The target was a VapC family toxin from a type II toxin-antitoxin system of Bacteroidota. Its site spanned two helical stretches and the neighboring strands and loops, and the binder was a nanobody of 112 residues.

Target sequence: MNGNKVVLDSNIIIYLTKKQVEGTFLLNYDEVYVSIVAYMEVLGFHFTDPQEQQGTEEFLRQVEIIHTDFLIADFVIGYRKTRKIKLPDAITLATARRLNADLITVNEQDFRGLDPLVRIVVPPLIDR

Starting nanobody: EVQLVESGGGLVQAGGSLRLSCVASGISRPPSKMAWYRQPPGNERDWVATIFAEFTKEADSVKGRFTVSRDNAKNTLYLQMNSLEPEDTATYYCWDQRNDIWGQGTLVTVSS

Predicted structure:
């Protein structure tokens, strides 16, 4: 089994639900993960369309949710000593590092260069 | 305990169709990524199709002829196989990524 692992940030999950990212790229990864923090951010989002909320909830039931442990916390502490980074972003990056996974995001600049062992991937966006 | 059971295999003439099912039991939440593989006689297991959420991909050798789908309410994975060829003869297995488990397989034999 040759495989890549991926962690999705919260914005990517929103983009998938709103069909702003074409999601078949996820099939190229063997394992798809979401941090508990991204889970909380997404389901705490105020959806104006109930069908988008329902679709988001259904998507999240089908991914593996990763809780923050002390190993992830150690990475977070290191990141925040190196750079001013928001805590949820640091946890998401640390989760990818802990799992040896790619991080998929629309906001590459927030993560660029902070952890060279985590590949940052920006998927193709669907205009319109 | 999670278990996968395939069904729907059998003998079919070339050009025919079959629909395979894989029922997952012992699951407390919807399965994550699932896939179909096949093992032709005397050969290694080959990837056939993958589904994750609503997204699907089929191997090039079966693209346009086979369609993978899933009914999460029934915890059932399907493989619709059309325009079958003798080269499709194999034991077909379903795979669940979350638990890394396989079913027992269902034999498909396509005759000329």

Residues are numbered sequentially along each chain, not by an antibody scheme. All structures and binding effects were computed, so experiments might tell a different story.

At the outset, the binder's CDR2 loop laid Phe52, Ala53 and Phe55 over a patch that included target Leu26, Leu27, Val32 and Phe59. Binder Arg29 and Arg98 formed salt bridges with target Glu64, while binder Lys33 hydrogen-bonded to the backbone of target Tyr29. Each mutant was made from the best design so far, the baseline, and compared with it.

Valine in place of Pro30, in CDR1, left predicted binding about the same and was not kept. The proline had only grazed target Gln62, and valine found no lasting partner, so little seemed to rest on this side chain in that pose.

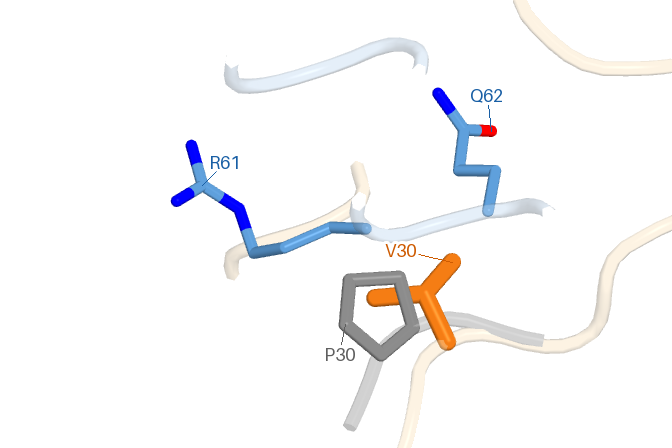
Valine (orange) in place of binder Pro30 (gray), with target Arg61 and Gln62 (blue). Each close-up shows one of several predicted models, with close polar atoms joined by dashes; the text follows the consensus of the predictions, so the two can differ.

A mutant with glutamate in place of Pro31, methionine in place of Phe55 and serine in place of Arg98, one in each CDR, was predicted to weaken binding greatly. Pro31 had brushed target Gln62, Phe55 had covered target Gly23, Thr24, Leu26 and Leu27, and Arg98 had paired with target Glu64. The mutant could not be placed reliably and was dropped. Losing a ring and a charge together may have been costly, but no single mutation could be blamed.

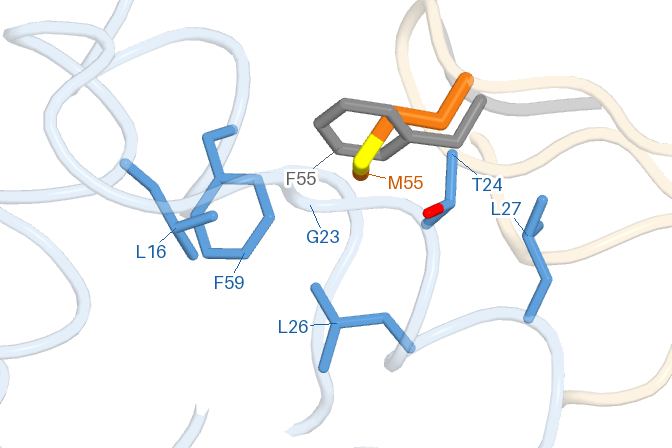
Methionine in place of binder Phe55, with target Gly23, Thr24, Leu26 and Leu27.

With phenylalanine in place of Lys57, in CDR2, predicted affinity fell steeply, and the baseline stood. The lysine had made only glancing contact with target Leu27 and Asn28, and the mutant had no dependable pose. Such light contacts did not explain so large a loss.

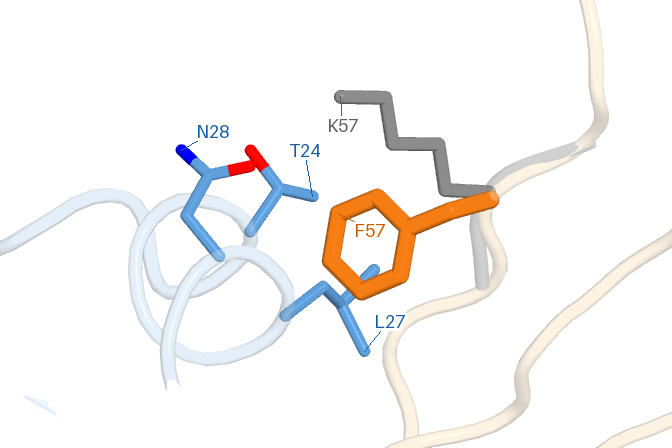
Phenylalanine in place of binder Lys57, overlaid on the earlier pose, with target Thr24, Leu27 and Asn28.

Leucine in place of Phe55 was computed to be unfavorable and was set aside. The ring had lain along the target helix from Gly23 to Leu27, whereas the leucine mutant's position was uncertain. Since leucine is also hydrophobic, the result suggested a need for a broad, flat side chain over the shallow surface that a glycine leaves on a helix.

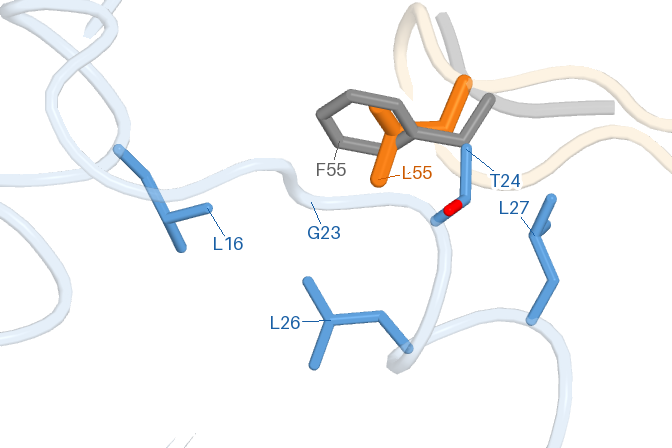
Leucine in place of binder Phe55, with target Leu16, Gly23, Thr24, Leu26 and Leu27.

Isoleucine in place of Phe52, together with lysine in place of Gln97 in CDR3, was predicted to strengthen binding, and both entered the baseline. Isoleucine retained target Leu26 and Val32, gave up Phe59, and reached Leu27 and Asp30. Where the glutamine had skimmed target Asp30 and Glu31, lysine formed a salt bridge with Asp30. Better fit and charge pairing were both plausible causes, which this mutant could not separate.

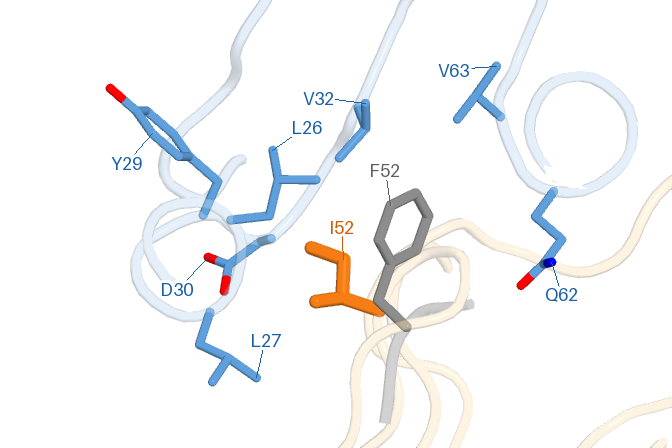
Isoleucine in place of binder Phe52, with target Leu26, Leu27, Asp30 and Val32.

Isoleucine in place of Arg29, in CDR1, made no appreciable difference to the prediction and was not adopted. In this baseline the arginine no longer held the target steadily, and neither did its replacement.

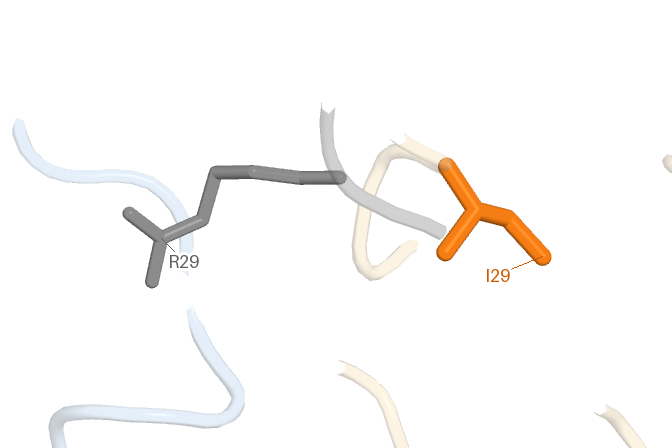
Isoleucine in place of binder Arg29, with the old binder overlaid on the new pose and no target residue near enough to draw.

Valine in place of Ala53 came out ahead in the prediction and was carried forward. Alanine had met only target Phe59, while valine also reached Val32 and Gln62. Its two extra methyl groups probably filled space between the target's strand and helix. Binder Ser32 and Asn72 also gained hydrogen bonds to target Gln62.

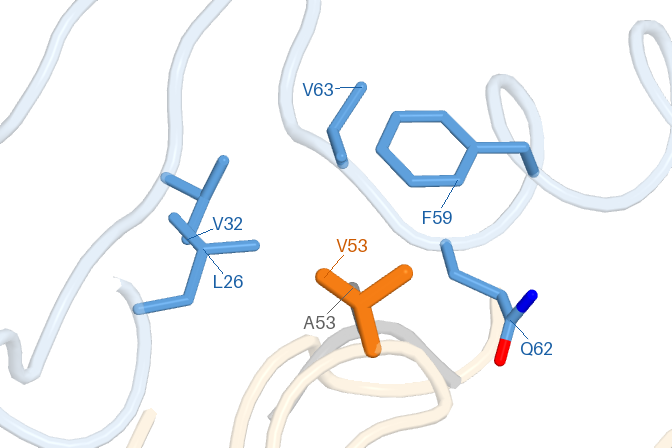
Valine in place of binder Ala53, with target Val32, Phe59, Gln62 and Val63.

Predicted affinity held level with histidine in place of Arg98, so arginine stayed. Both side chains lay at the fringe of target Glu64. Binder Arg29 gained a salt bridge to that glutamate but lost a hydrogen bond to the backbone of target Leu60, perhaps an even exchange.

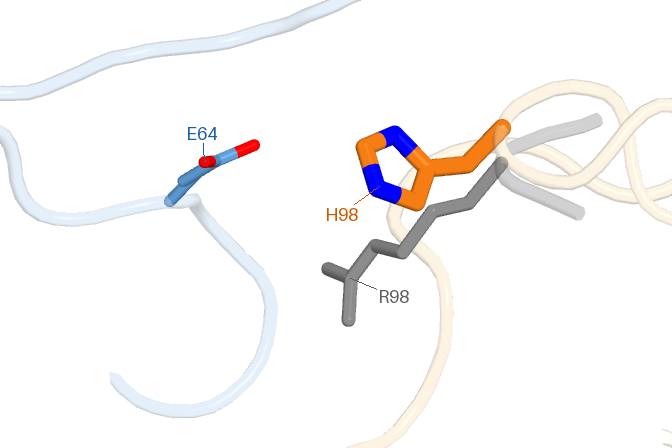
Histidine in place of binder Arg98, with target Glu64.

Leucine in place of Ser32, in CDR1, was computed to be neutral and was not retained. Serine's hydrogen bond to the backbone of target Gln62 gave way to packing against target Glu31, Val32 and Gln62. Neighboring CDR1 residues lost contacts, which may have offset the added surface.

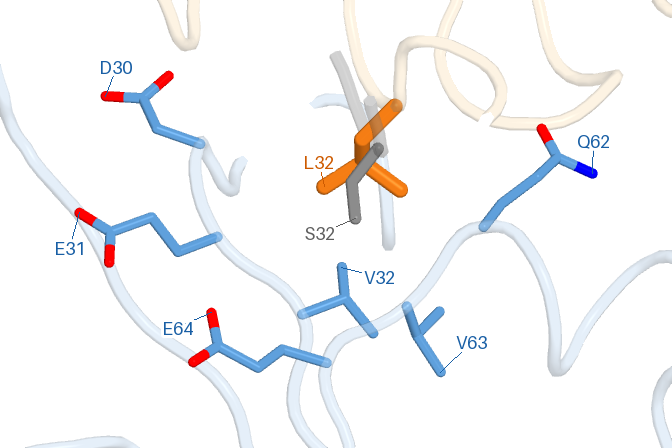
Leucine in place of binder Ser32, with target Glu31, Val32 and Gln62.

Methionine in place of Glu54, in CDR2, was predicted to boost binding and joined the baseline. Glutamate had hardly engaged target Phe59 and Gln62, whereas methionine settled against Phe59. A flexible, nonpolar chain presumably suited that ring better than a carboxylate, which is costly to strip of water. CDR1 contacts shifted too, with binder Pro30 reaching target Val63 and Glu64, and binder Arg29 pairing with the latter.

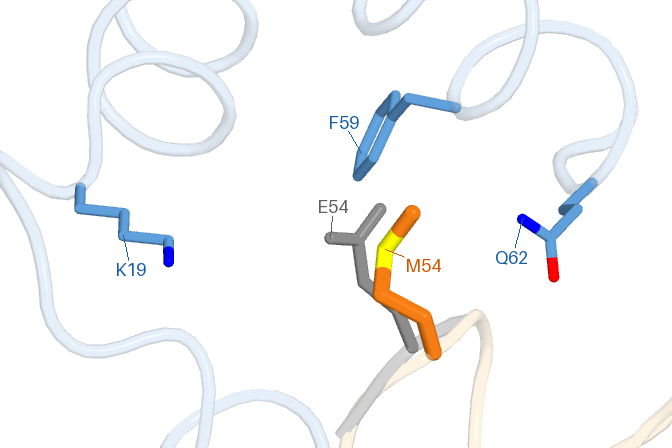
Methionine in place of binder Glu54, with target Lys19, Phe59 and Gln62.

Tyrosine in place of Glu58, also in the binder's CDR2, came out behind in the prediction and was discarded. Neither residue made sustained contact with the target, so there was no direct explanation, although binder Pro30 and Pro31 lost some packing.

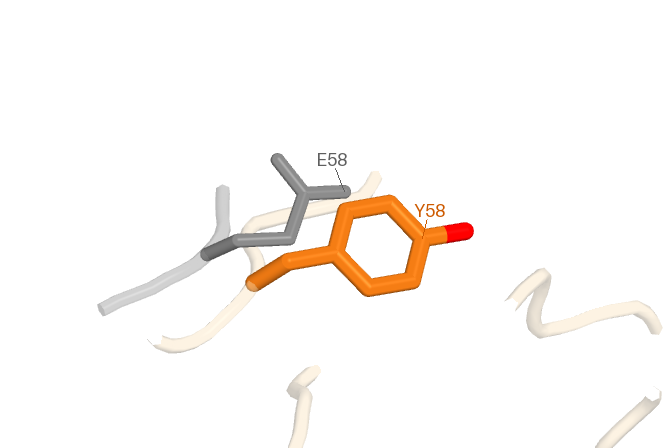
Tyrosine in place of binder Glu58, with no target residue near enough to draw.

Histidine in place of Pro31, methionine in place of Thr50 and leucine in place of Lys97 were together predicted to diminish binding sharply, and none was kept. Histidine preserved the contact with target Gln62 and added a hydrogen bond to the backbone of Arg61. Methionine, in CDR2, rested on target Leu27 as threonine had. Leucine still touched target Asp30 but could not pair with its charge, a likely cost that was not tested alone.

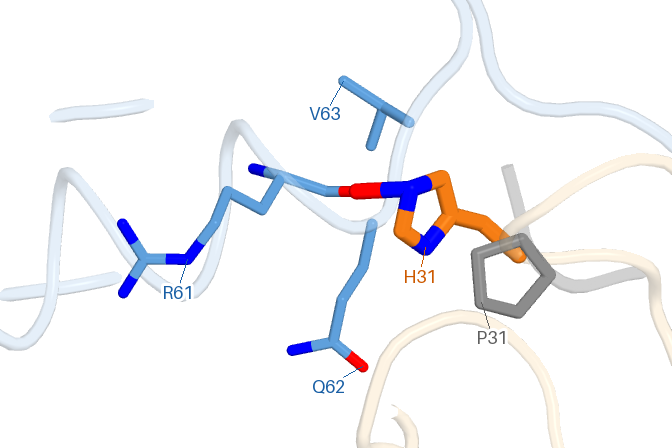
Histidine in place of binder Pro31, with target Arg61, Gln62 and Val63.

A mutant carrying valine in place of Pro30, asparagine in place of Pro31 and arginine in place of Lys97 came out far behind in the prediction, leaving the baseline unchanged. Arginine maintained the salt bridge to target Asp30, which pointed tentatively toward CDR1. There, Pro30 had rested on target Gln62, Val63 and Glu64, while valine held none of them, and position 31 traded target Gln62 for Val63. The same valine had been tolerated earlier, when the proline had little contact to lose.

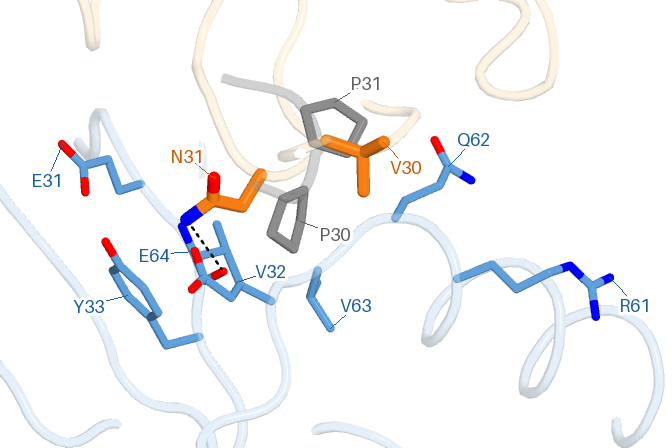
Asparagine in place of binder Pro31 and valine in place of Pro30, with the old binder overlaid on the new pose beside target Gln62, Val63 and Glu64.

Phenylalanine in place of Ile52, a return to the starting residue, was computed to be strongly unfavorable, so isoleucine remained. The ring kept target Leu26, Asp30 and Val32 and added Tyr29 and Glu31, but lost Leu27. Binder Thr50 also parted from target Leu27, and binder Val53 from target Val32, as though the larger group had displaced its neighbors. This single mutation isolated the value of isoleucine, at least in this baseline.

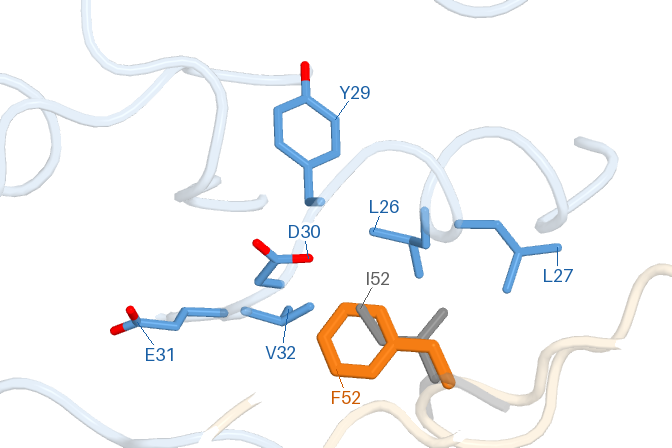
Phenylalanine in place of binder Ile52, with target Leu26, Leu27, Tyr29, Asp30, Glu31 and Val32.

With leucine in place of Arg29, glycine in place of Pro31 and tyrosine in place of Phe55, predicted affinity rose, and the mutant became the baseline. Leucine gave up the salt bridge to target Glu64 and found no steady partner. Where proline had leaned on target Gln62, glycine formed backbone-to-backbone hydrogen bonds with target Val32 and Gln62, plausibly helped by its flexibility and by the amide hydrogen that proline lacks. Tyrosine kept a ring on target Gly23 and Leu26 while exchanging Phe59 for Leu27. Binder Lys33 also gained a backbone hydrogen bond with target Asp30. The credit belonged to the combination.

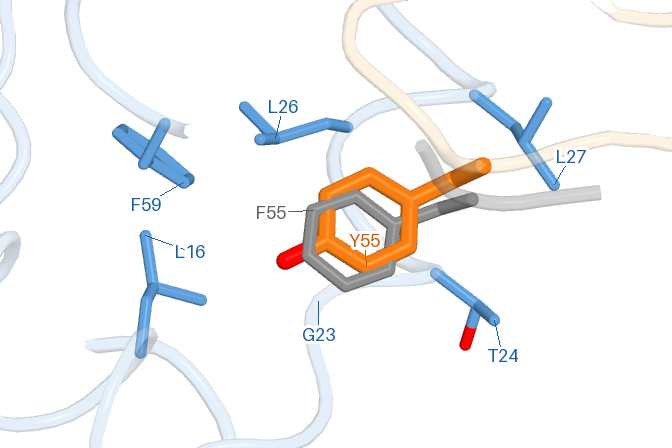
Tyrosine in place of binder Phe55, with target Gly23, Leu26, Leu27 and Phe59.

Proline in place of Ser32, arginine in place of Lys33 and glycine in place of Val53 were predicted to weaken binding severely and were rejected. Serine had scarcely met target Asp30, but lysine had paired with it and bonded to the backbone of target Leu27 and Tyr29. Valine had nestled among target Val32, Phe59, Gln62 and Val63. No trustworthy pose emerged, and a constrained backbone, disturbed hydrogen bonds or lost packing could each have contributed.

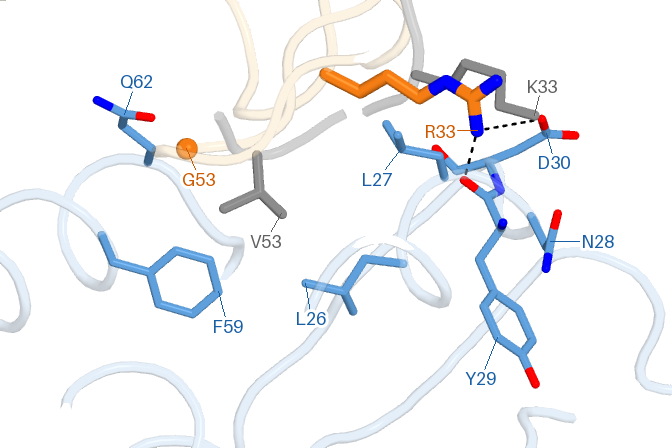
Arginine in place of binder Lys33 and glycine in place of Val53, with target Leu27, Tyr29, Asp30, Phe59 and Gln62.

The best design overall carried Leu29, Gly31, Ile52, Val53, Met54, Tyr55 and Lys97. It came out far ahead of the starting nanobody in the prediction, with a confidently modelled interface.

Final nanobody: EVQLVESGGGLVQAGGSLRLSCVASGISLPGSKMAWYRQPPGNERDWVATIIVMYTKEADSVKGRFTVSRDNAKNTLYLQMNSLEPEDTATYYCWDKRNDIWGQGTLVTVSS

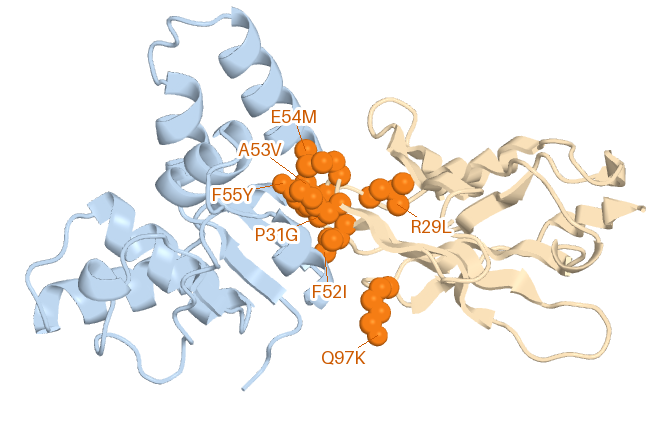
The final complex, with the target pale blue, the binder pale orange and side chains that differ from the start as orange spheres.

Against this target, the predictions favored a closely fitted hydrophobic CDR2. That meant branched aliphatic side chains at binder positions 52 and 53 around target Val32, methionine at 54 against target Phe59, and an aromatic ring at 55 over target Gly23, Leu26 and Leu27. Beside this patch they favored a CDR1 that bonded to the target backbone through Gly31 and Lys33, with Pro30 packed alongside. They also favored positive charge, from binder Lys33 and Lys97, near target Asp30, although these CDR1 and charge preferences rested on combined mutations.

Binder positions 29, 32 and 98 each tolerated a single substitution. The changes to avoid, by the predictions, were phenylalanine at 52 or 57, leucine at 55 and tyrosine at 58 and, less certainly, removing the side chain at 53 or the positive charge at 97.